Interviewer: The binder covers a stretch of loops and an adjoining, partly acidic helical patch on a bacterial glutamine amidotransferase domain-containing protein.

The target sequence is: MHIHYLQHVPFEDLGSLEAALLGMGHTIGCTRLYADDPLPTIDDFDALIVMGGPMGVHDEPLYPWLGDEKALLRSVIGDTRKPLLGICLGAQLIATVLGTEVRRNPHREIGWFPLQLDPAFIASRWGDCLADGTFAFHWHGDTFTMPQGSLPIGSSEACLTQGYILDGRIIGLQFHLETTANSAKALISECADELDDSPFVQSAETIMAHSEHFTRINTSAAALVKQWLSGDSEP

The starting minibinder, 81 residues long, is: MSPEEKRAVLAAAERFFADPLSDENYAALMALVEGQPEAPLIAELQEQIRDVMENEPEKPWRVGRLKSRGNWAIDDLLGIR

In silico complex, binder last:
Amino acid sequence: MHIHYLQHVPFEDLGSLEAALLGMGHTIGCTRLYADDPLPTIDDFDALIVMGGPMGVHDEPLYPWLGDEKALLRSVIGDTRKPLLGICLGAQLIATVLGTEVRRNPHREIGWFPLQLDPAFIASRWGDCLADGTFAFHWHGDTFTMPQGSLPIGSSEACLTQGYILDGRIIGLQFHLETTANSAKALISECADELDDSPFVQSAETIMAHSEHFTRINTSAAALVKQWLSGDSEP
Amino acid sequence: MSPEEKRAVLAAAERFFADPLSDENYAALMALVEGQPEAPLIAELQEQIRDVMENEPEKPWRVGRLKSRGNWAIDDLLGIR
């Protein structure tokens, strides 16, 4: 399949997903919104991935391309059956297009925190992709309400809604499974001022001390995107 | 702080973040938050945003991060987190 991804900033790319998708025999295209690359049309790809970024979902005055990006997402959702995956900001953008509220979460959540998976997710065809209690990588301050009719993925202590799966093809993850050690270093370098003593915020040293967590989430990322691209449309 | 005062702070913060280089919007927000523990952080935001806009225009996400930091400070000030 030809997989296209939308990148909002230089330091939040595909992470581990690039090697995983290439290893599965897929081809990859990229739109770098921060470099004014043109958005694709729905005929230019077989599946779309929307990466994270520090933007808010309603920040069109600061990011003129954001309105056209939302229009593309509306078209993928409404005019195709193509697989759509959003990560962090990407999940929030998809949720916005689906008509749900995106708002400030009660806590900023940064670092390694365990996911409590929803029993319906565990029982689904997705449940083998991700283990209950997995320490996922988090870097967010906003949250979303669940899209109507979606399968909930789970929660963390800091954030009640960590993800959704709609129609077996539209996936939103508030957390990161794709982040590598190099991805985390780049985030820390750019965003170090966000690392404080808040209850659900870890230090740079704590984040980088857990090489085993990176390996575990990257394995889950590969399993999830393999299932996502399998052509099964079951929830 | 009364519900009316909280609404006024939120409205002034929204106007400031929509046009952060406006001295009128900055002054209106600062007048409402004066004396609060969060006021020093909020007071520095205009200069910090101006610096990014003037010296790093190719990195608009740094403006967005400053706005986010400011909004978290406003939420703390209002006790709505």
């Amino acid at each position: 399949m030809h997989i296209h991804y939308l990148q909002h900033v230089p330091f939040e790319d595909l992470g581990s997903l690039e090697a995983a998708l290439l290893g599965m025999g897929h081809t990859i295209g990229c739109t770098r919104l921060y470099a004014d690359d043109p958005l694709p049309t729905i005929d230019d790809f077989d599946a779309l991935i929307v990466m994270g970024g520090p933007m808010g979902v309603h920040d069109e005055p600061l990011y003129p391309w954001l309105g056209d990006e939302k229009a593309l997402l509306r078209s993928v959702i409404g005019d195709t059956r193509k697989p759509l995956l959003g990560i962090c900001l990407g999940a929030q953008l998809i949720a916005t297009v689906l008509g749900t509220e995106v708002r400030r979460n009660p806590h900023r959540e940064i670092g390694w925190f365990p996911l409590q998976l929803d029993p319906a997710f565990i029982a689904s065809r997705w449940g083998d992709c991700l283990a209950d209690g997995t320490f996922a990588f988090h870097w967010h301050g906003d949250t979303f309400t669940m899209p109507q009719g979606s399968l909930p993925i789970g929660s963390s202590e800091a954030c009640l809604t960590q993800g959704y799966i709609l129609d077996g093809r539209i996936i939103g993850l508030q957390f990161h499974l794709e982040t590598t050690a190099n991805s985390a270093k780049a985030l820390i370098s750019e965003c170090a001022d966000e690392l404080d003593d808040s209850p659900f915020v870890q230090s740079a040293e704590t984040i980088m001390a857990h090489s085993e967590h990176f390996t575990r989430i990257n394995t889950s990322a590969a399993a999830l995107v393999k299932q996502w691209l399998s052509g099964d449309s079951e929830p | 702080m009364s519900p009316e005062e909280k609404r006024a702070v939120l409205a002034a913060a929204e106007r400031f973040f929509a046009d952060p280089l406006s001295d009128e919007n900055y002054a209106a927000l600062m007048a409402l938050v004066e004396g609060q523990p969060e006021a020093p952080l909020i007071a520095e935001l205009q200069e910090q945003i101006r610096d990014v806009m003037e010296n790093e225009p190719e990195k608009p996400w740094r403006v967005g991060r400053l706005k986010s930091r400011g909004n978290w400070a406003i939420d703390d000030l209002l006790g709505i987190r």

How do they meet?

Designer: Mostly through the binder's fourth helix. Its W61 rests on the target's V9, P10, F11 and P54, and its W72 lies against R104, P106, H107, R108 and G141. Binder R62, R65 and D75 add salt bridges. All structures and binding effects here are computed, not measured.

Interviewer: What does R65Y do to the starting design?

Designer: It is predicted to impair binding severely. The binder's arginine, on that fourth helix, lies against target P54 and C191, hydrogen-bonds to the E190 backbone and pairs with D193 and E194. Tyrosine removes the charge, but this variant has no reliable modelled placement, so its contacts are unknown.

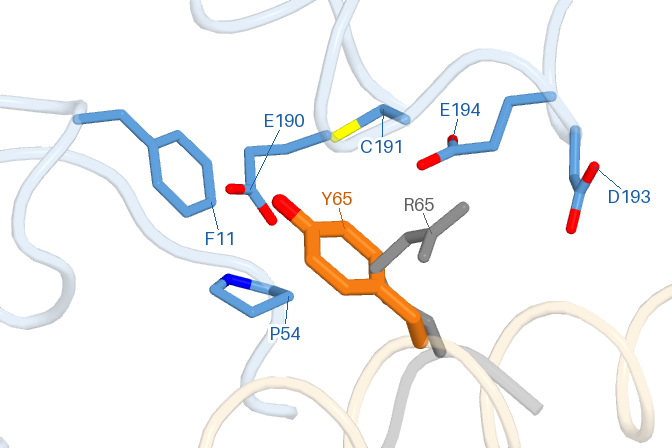
R65Y, with the old side chain gray, the new one orange, and target residues including P54, D193 and E194 blue. In every panel, a dashed line is a polar contact in that particular model; a bond that most other predictions lack is treated as absent in the text.

Interviewer: And R65K?

Designer: Predicted affinity falls. Lysine keeps the salt bridges to target D193 and E194 but gives up the packing and the backbone hydrogen bond, while binder W61 gains contact with target Y34. Charge alone apparently doesn't replace arginine.

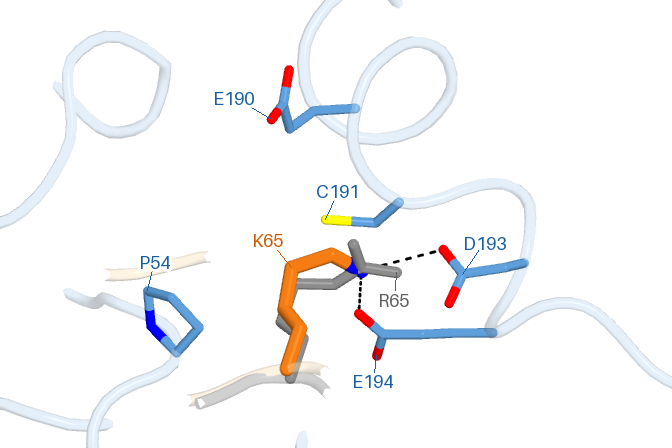
R65K beside target P54, E190, C191, D193 and E194.

Interviewer: What about R65G?

Designer: That variant is predicted to bind far worse than the start. Glycine has no side chain to take over arginine's contacts and tends to loosen helices. Either could matter, though there is no trustworthy bound structure to check.

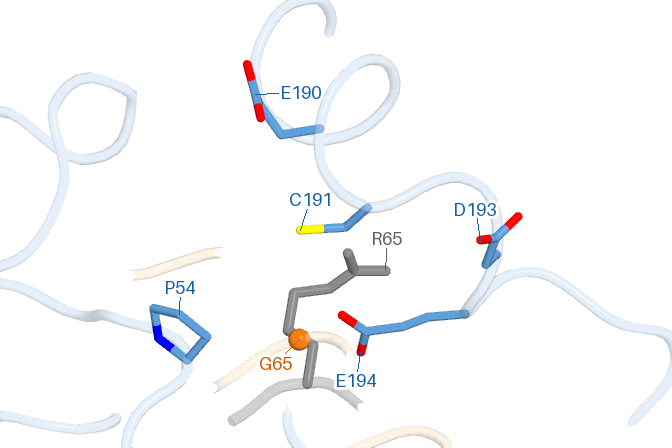
R65G with target P54, E190, C191, D193 and E194.

Interviewer: Further along the helix, how does W72Y fare?

Designer: Predicted affinity drops sharply, so the start remains the current lead. Tyrosine's smaller ring may cover less of the target around R104, H107 and R108 than tryptophan does, but the binder's position is too uncertain to tell.

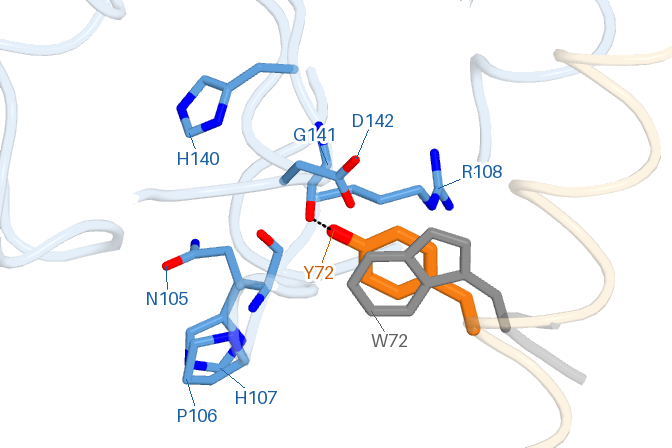
W72Y among target residues including P106, H107, R108 and G141.

Interviewer: What happens with P60L?

Designer: It is predicted to improve binding and becomes the current lead. Like proline, leucine rests against target Y63 from early in the fourth helix, but it adds a backbone hydrogen bond to that residue. Binder G64 gains one too, and binder K67 pairs with target D59. Proline lacks a backbone NH, so replacing it plausibly lets this part of the helix engage the target loop.

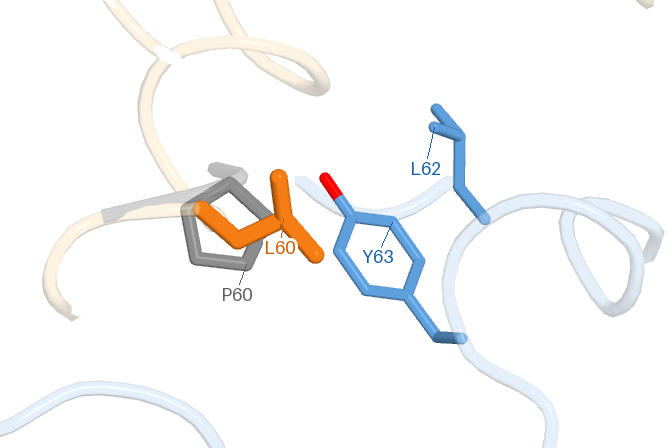
P60L next to target L62 and Y63.

Interviewer: With P60L carried forward, what does R65S do?

Designer: Predicted affinity is essentially unchanged, and the current lead keeps its arginine. Serine only grazes target P54 and E194, without arginine's salt bridges. The contacts don't explain this tolerance, though the new bonds around target Y63 may reduce reliance on binder position 65.

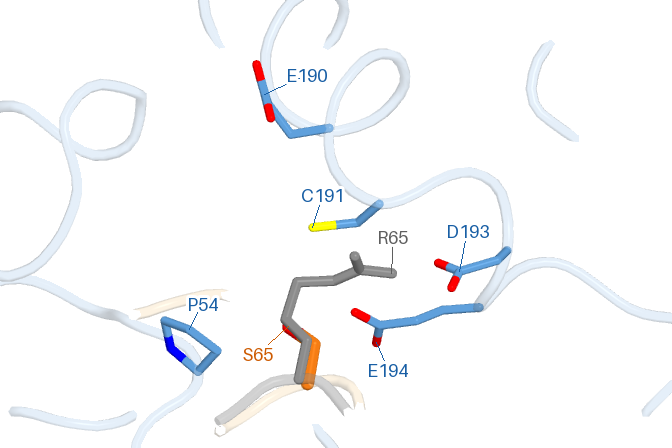
R65S near target residues including P54, D193 and E194.

Interviewer: And R65Y on this background?

Designer: Predicted affinity rises, making P60L+R65Y the current lead. Tyrosine trades the salt bridges for packing against target F11, and still touches P54 and C191, a largely nonpolar patch suited to a ring. Binder P20 also reaches target L62, while binder W72 leaves target P106. Since this mutation is so damaging in the starting design, P60L probably secures an arrangement in which the ring is useful.

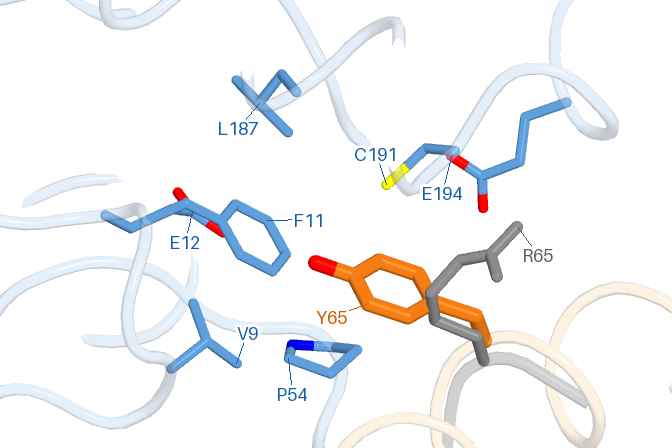
R65Y with target residues including F11, P54 and C191.

Interviewer: How does L60I compare with that?

Designer: It is predicted to bind worse. Isoleucine keeps leucine's packing and backbone hydrogen bond with target Y63, so the local contacts offer no explanation. Elsewhere, binder K67 replaces P20 against target L62, and binder W72 regains target P106. Isoleucine branches close to the backbone, which may suit the helix less well.

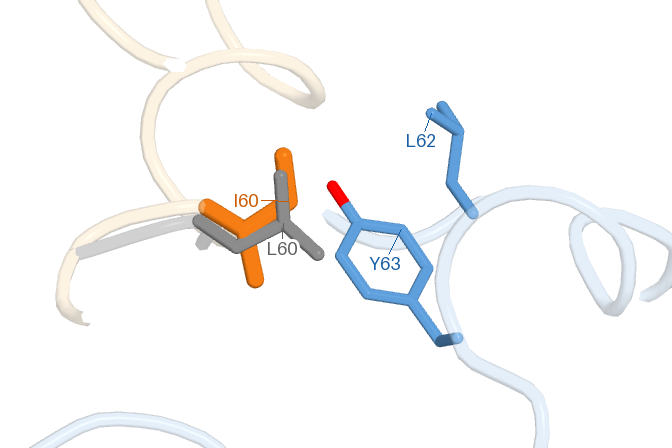
L60I beside target L62 and Y63.

Interviewer: What does W72Y do in the current lead?

Designer: It is predicted to impair binding. Tyrosine still touches target R104, R108 and G141, and adds hydrogen bonds to the backbones of N105 and G141. However, it loses target H107, and binder P20 loses target L62. Tryptophan's broad surface seems worth more than the added polar bonds.

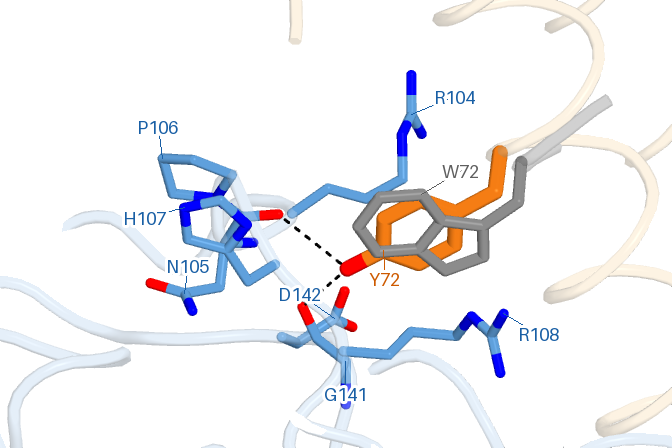
W72Y amid target residues including R104, N105, H107 and G141.

Interviewer: And its neighbor, with N71R?

Designer: Predicted affinity falls. Both asparagine and arginine lie against target R104, but arginine brings two positive charges together, making repulsion a likely cause. Binder P20 and R69 also lose their packing against target L62 and D193, respectively, although binder W72 recovers target P106.

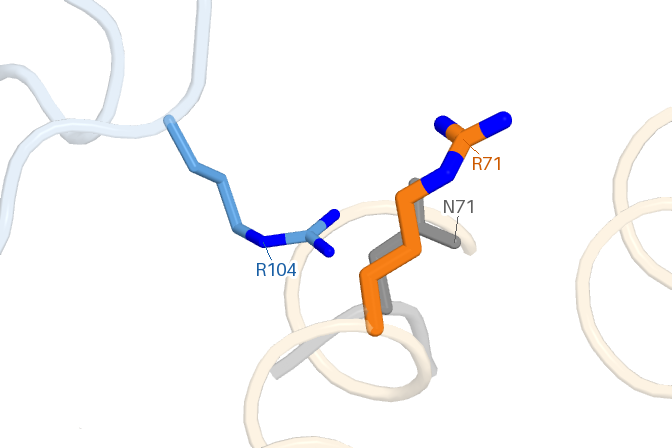
N71R next to target R104.

Interviewer: What comes of L60R?

Designer: Predicted binding holds about level, so leucine stays. Arginine preserves the packing and backbone hydrogen bond with target Y63, and adds a bond to the backbone of target L62 without evident benefit. An available backbone NH and a helix-friendly side chain may matter more here than hydrophobicity.

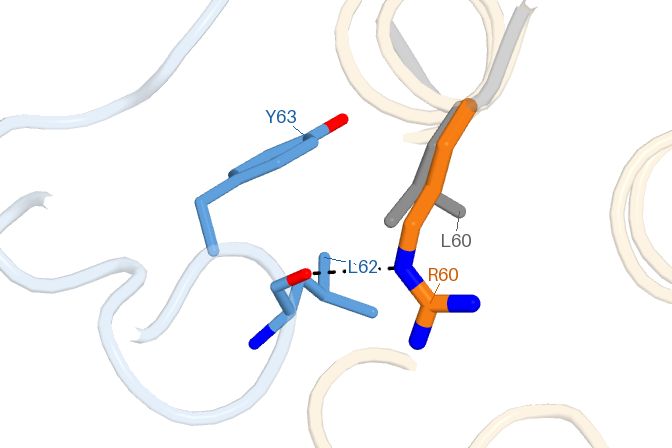
L60R with target L62 and Y63.

Interviewer: Toward the other end of the helix, what about D75N?

Designer: This variant is predicted to bind far worse. Aspartate sits against target R104 and forms a salt bridge, whereas the similarly sized but neutral asparagine hardly reaches it. The binder shifts, its L60 losing target Y63 and its P20 losing target L62. New contacts, including binder F17 and K67 against target L62, apparently don't compensate.

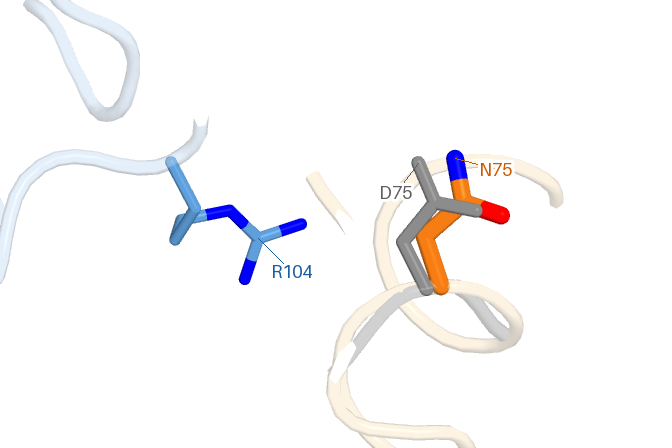
D75N near target R104, with the old binder laid onto the new pose.

Interviewer: And D75Q?

Designer: Predicted affinity again falls steeply. Glutamine is longer, yet only brushes target R104. The binder moves and loses the same contacts with target Y63 and L62, even as its Y65 gains hydrogen bonds to target D193 and E194. Together, the two amides suggest that aspartate's charge holds the whole helix in register.

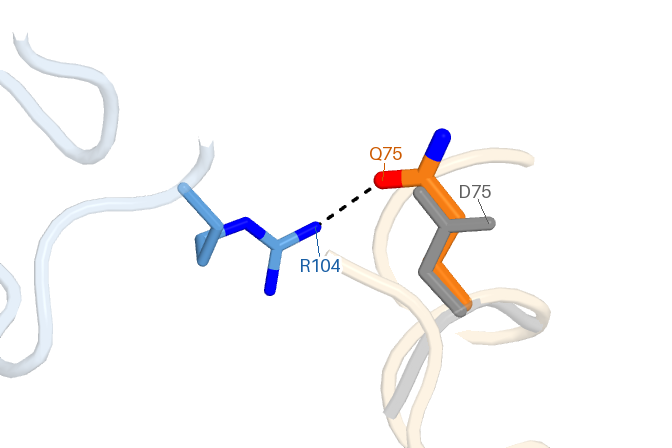
D75Q beside target R104, with the old binder superimposed on the new pose.

Interviewer: How does Y65A fare?

Designer: It is predicted to impair binding greatly. Tyrosine's packing against target F11, P54 and C191 gives way to glancing contact with P54 and E194. Binder R62 loses its salt bridge to target E190, and binder P20 leaves target L62. The ring probably supports neighboring contacts too. Size may not be the whole story, since serine matches arginine while touching as little as alanine.

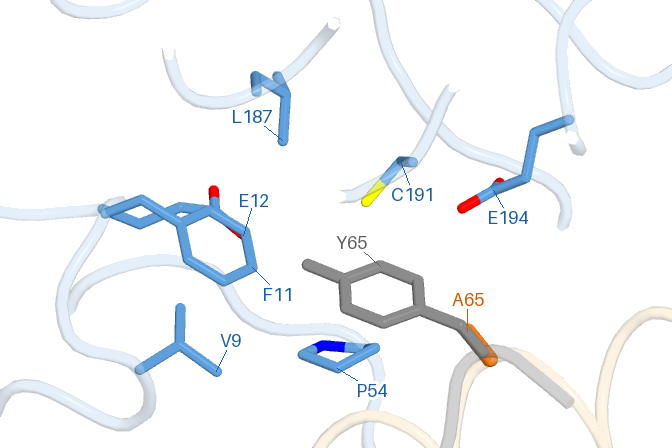
Y65A among target residues including F11, P54, C191 and E194.

Interviewer: What is the effect of K67R?

Designer: Predicted affinity falls. From the middle of the helix, arginine keeps lysine's salt bridge to target D59, but lies against target L62 instead of D59, while binder P20 loses L62. The bulkier tip may compete with P20 for that surface.

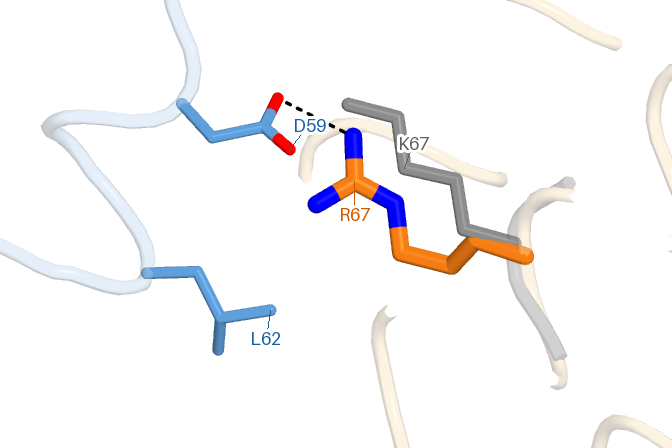
K67R with target D59 and L62.

Interviewer: Which design comes out best overall?

Designer: P60L+R65Y, which is predicted to bind far better than the start, with a confidently modelled interface.

Its sequence is: MSPEEKRAVLAAAERFFADPLSDENYAALMALVEGQPEAPLIAELQEQIRDVMENEPEKLWRVGYLKSRGNWAIDDLLGIR

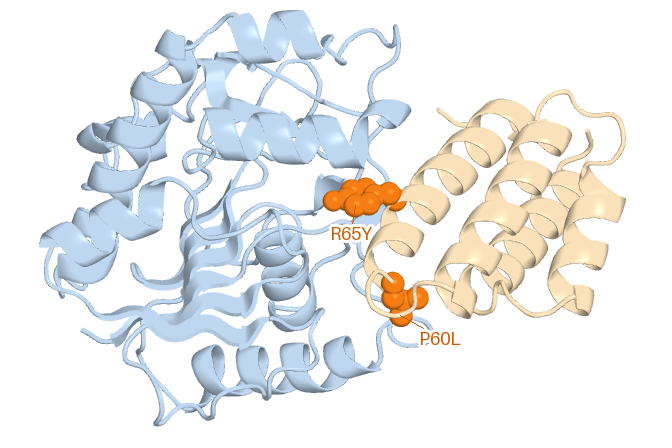
The whole final complex, with the target pale blue, the binder pale orange, and the side chains from P60L+R65Y as orange spheres.

Interviewer: So what does this target want from a binder?

Designer: The predictions favor a helix with aromatic packing and a hold at each end. At binder position 60, leucine or arginine allows packing and a backbone bond to target Y63. With leucine there, tyrosine is favored at 65, against target F11, P54 and C191. Further along, they favor tryptophan at 72 for the target loop around H107, and aspartate at 75 for target R104. Binder W61 covers the target's V9 to F11 loop, and binder R62 and R69 pair with target E190 and D193, though no variant tests those three.

As for what to avoid in the binder, the predictions argue against proline or isoleucine at 60, alanine or glycine at 65, arginine in place of K67 or N71, tyrosine at 72, and a neutral amide at 75.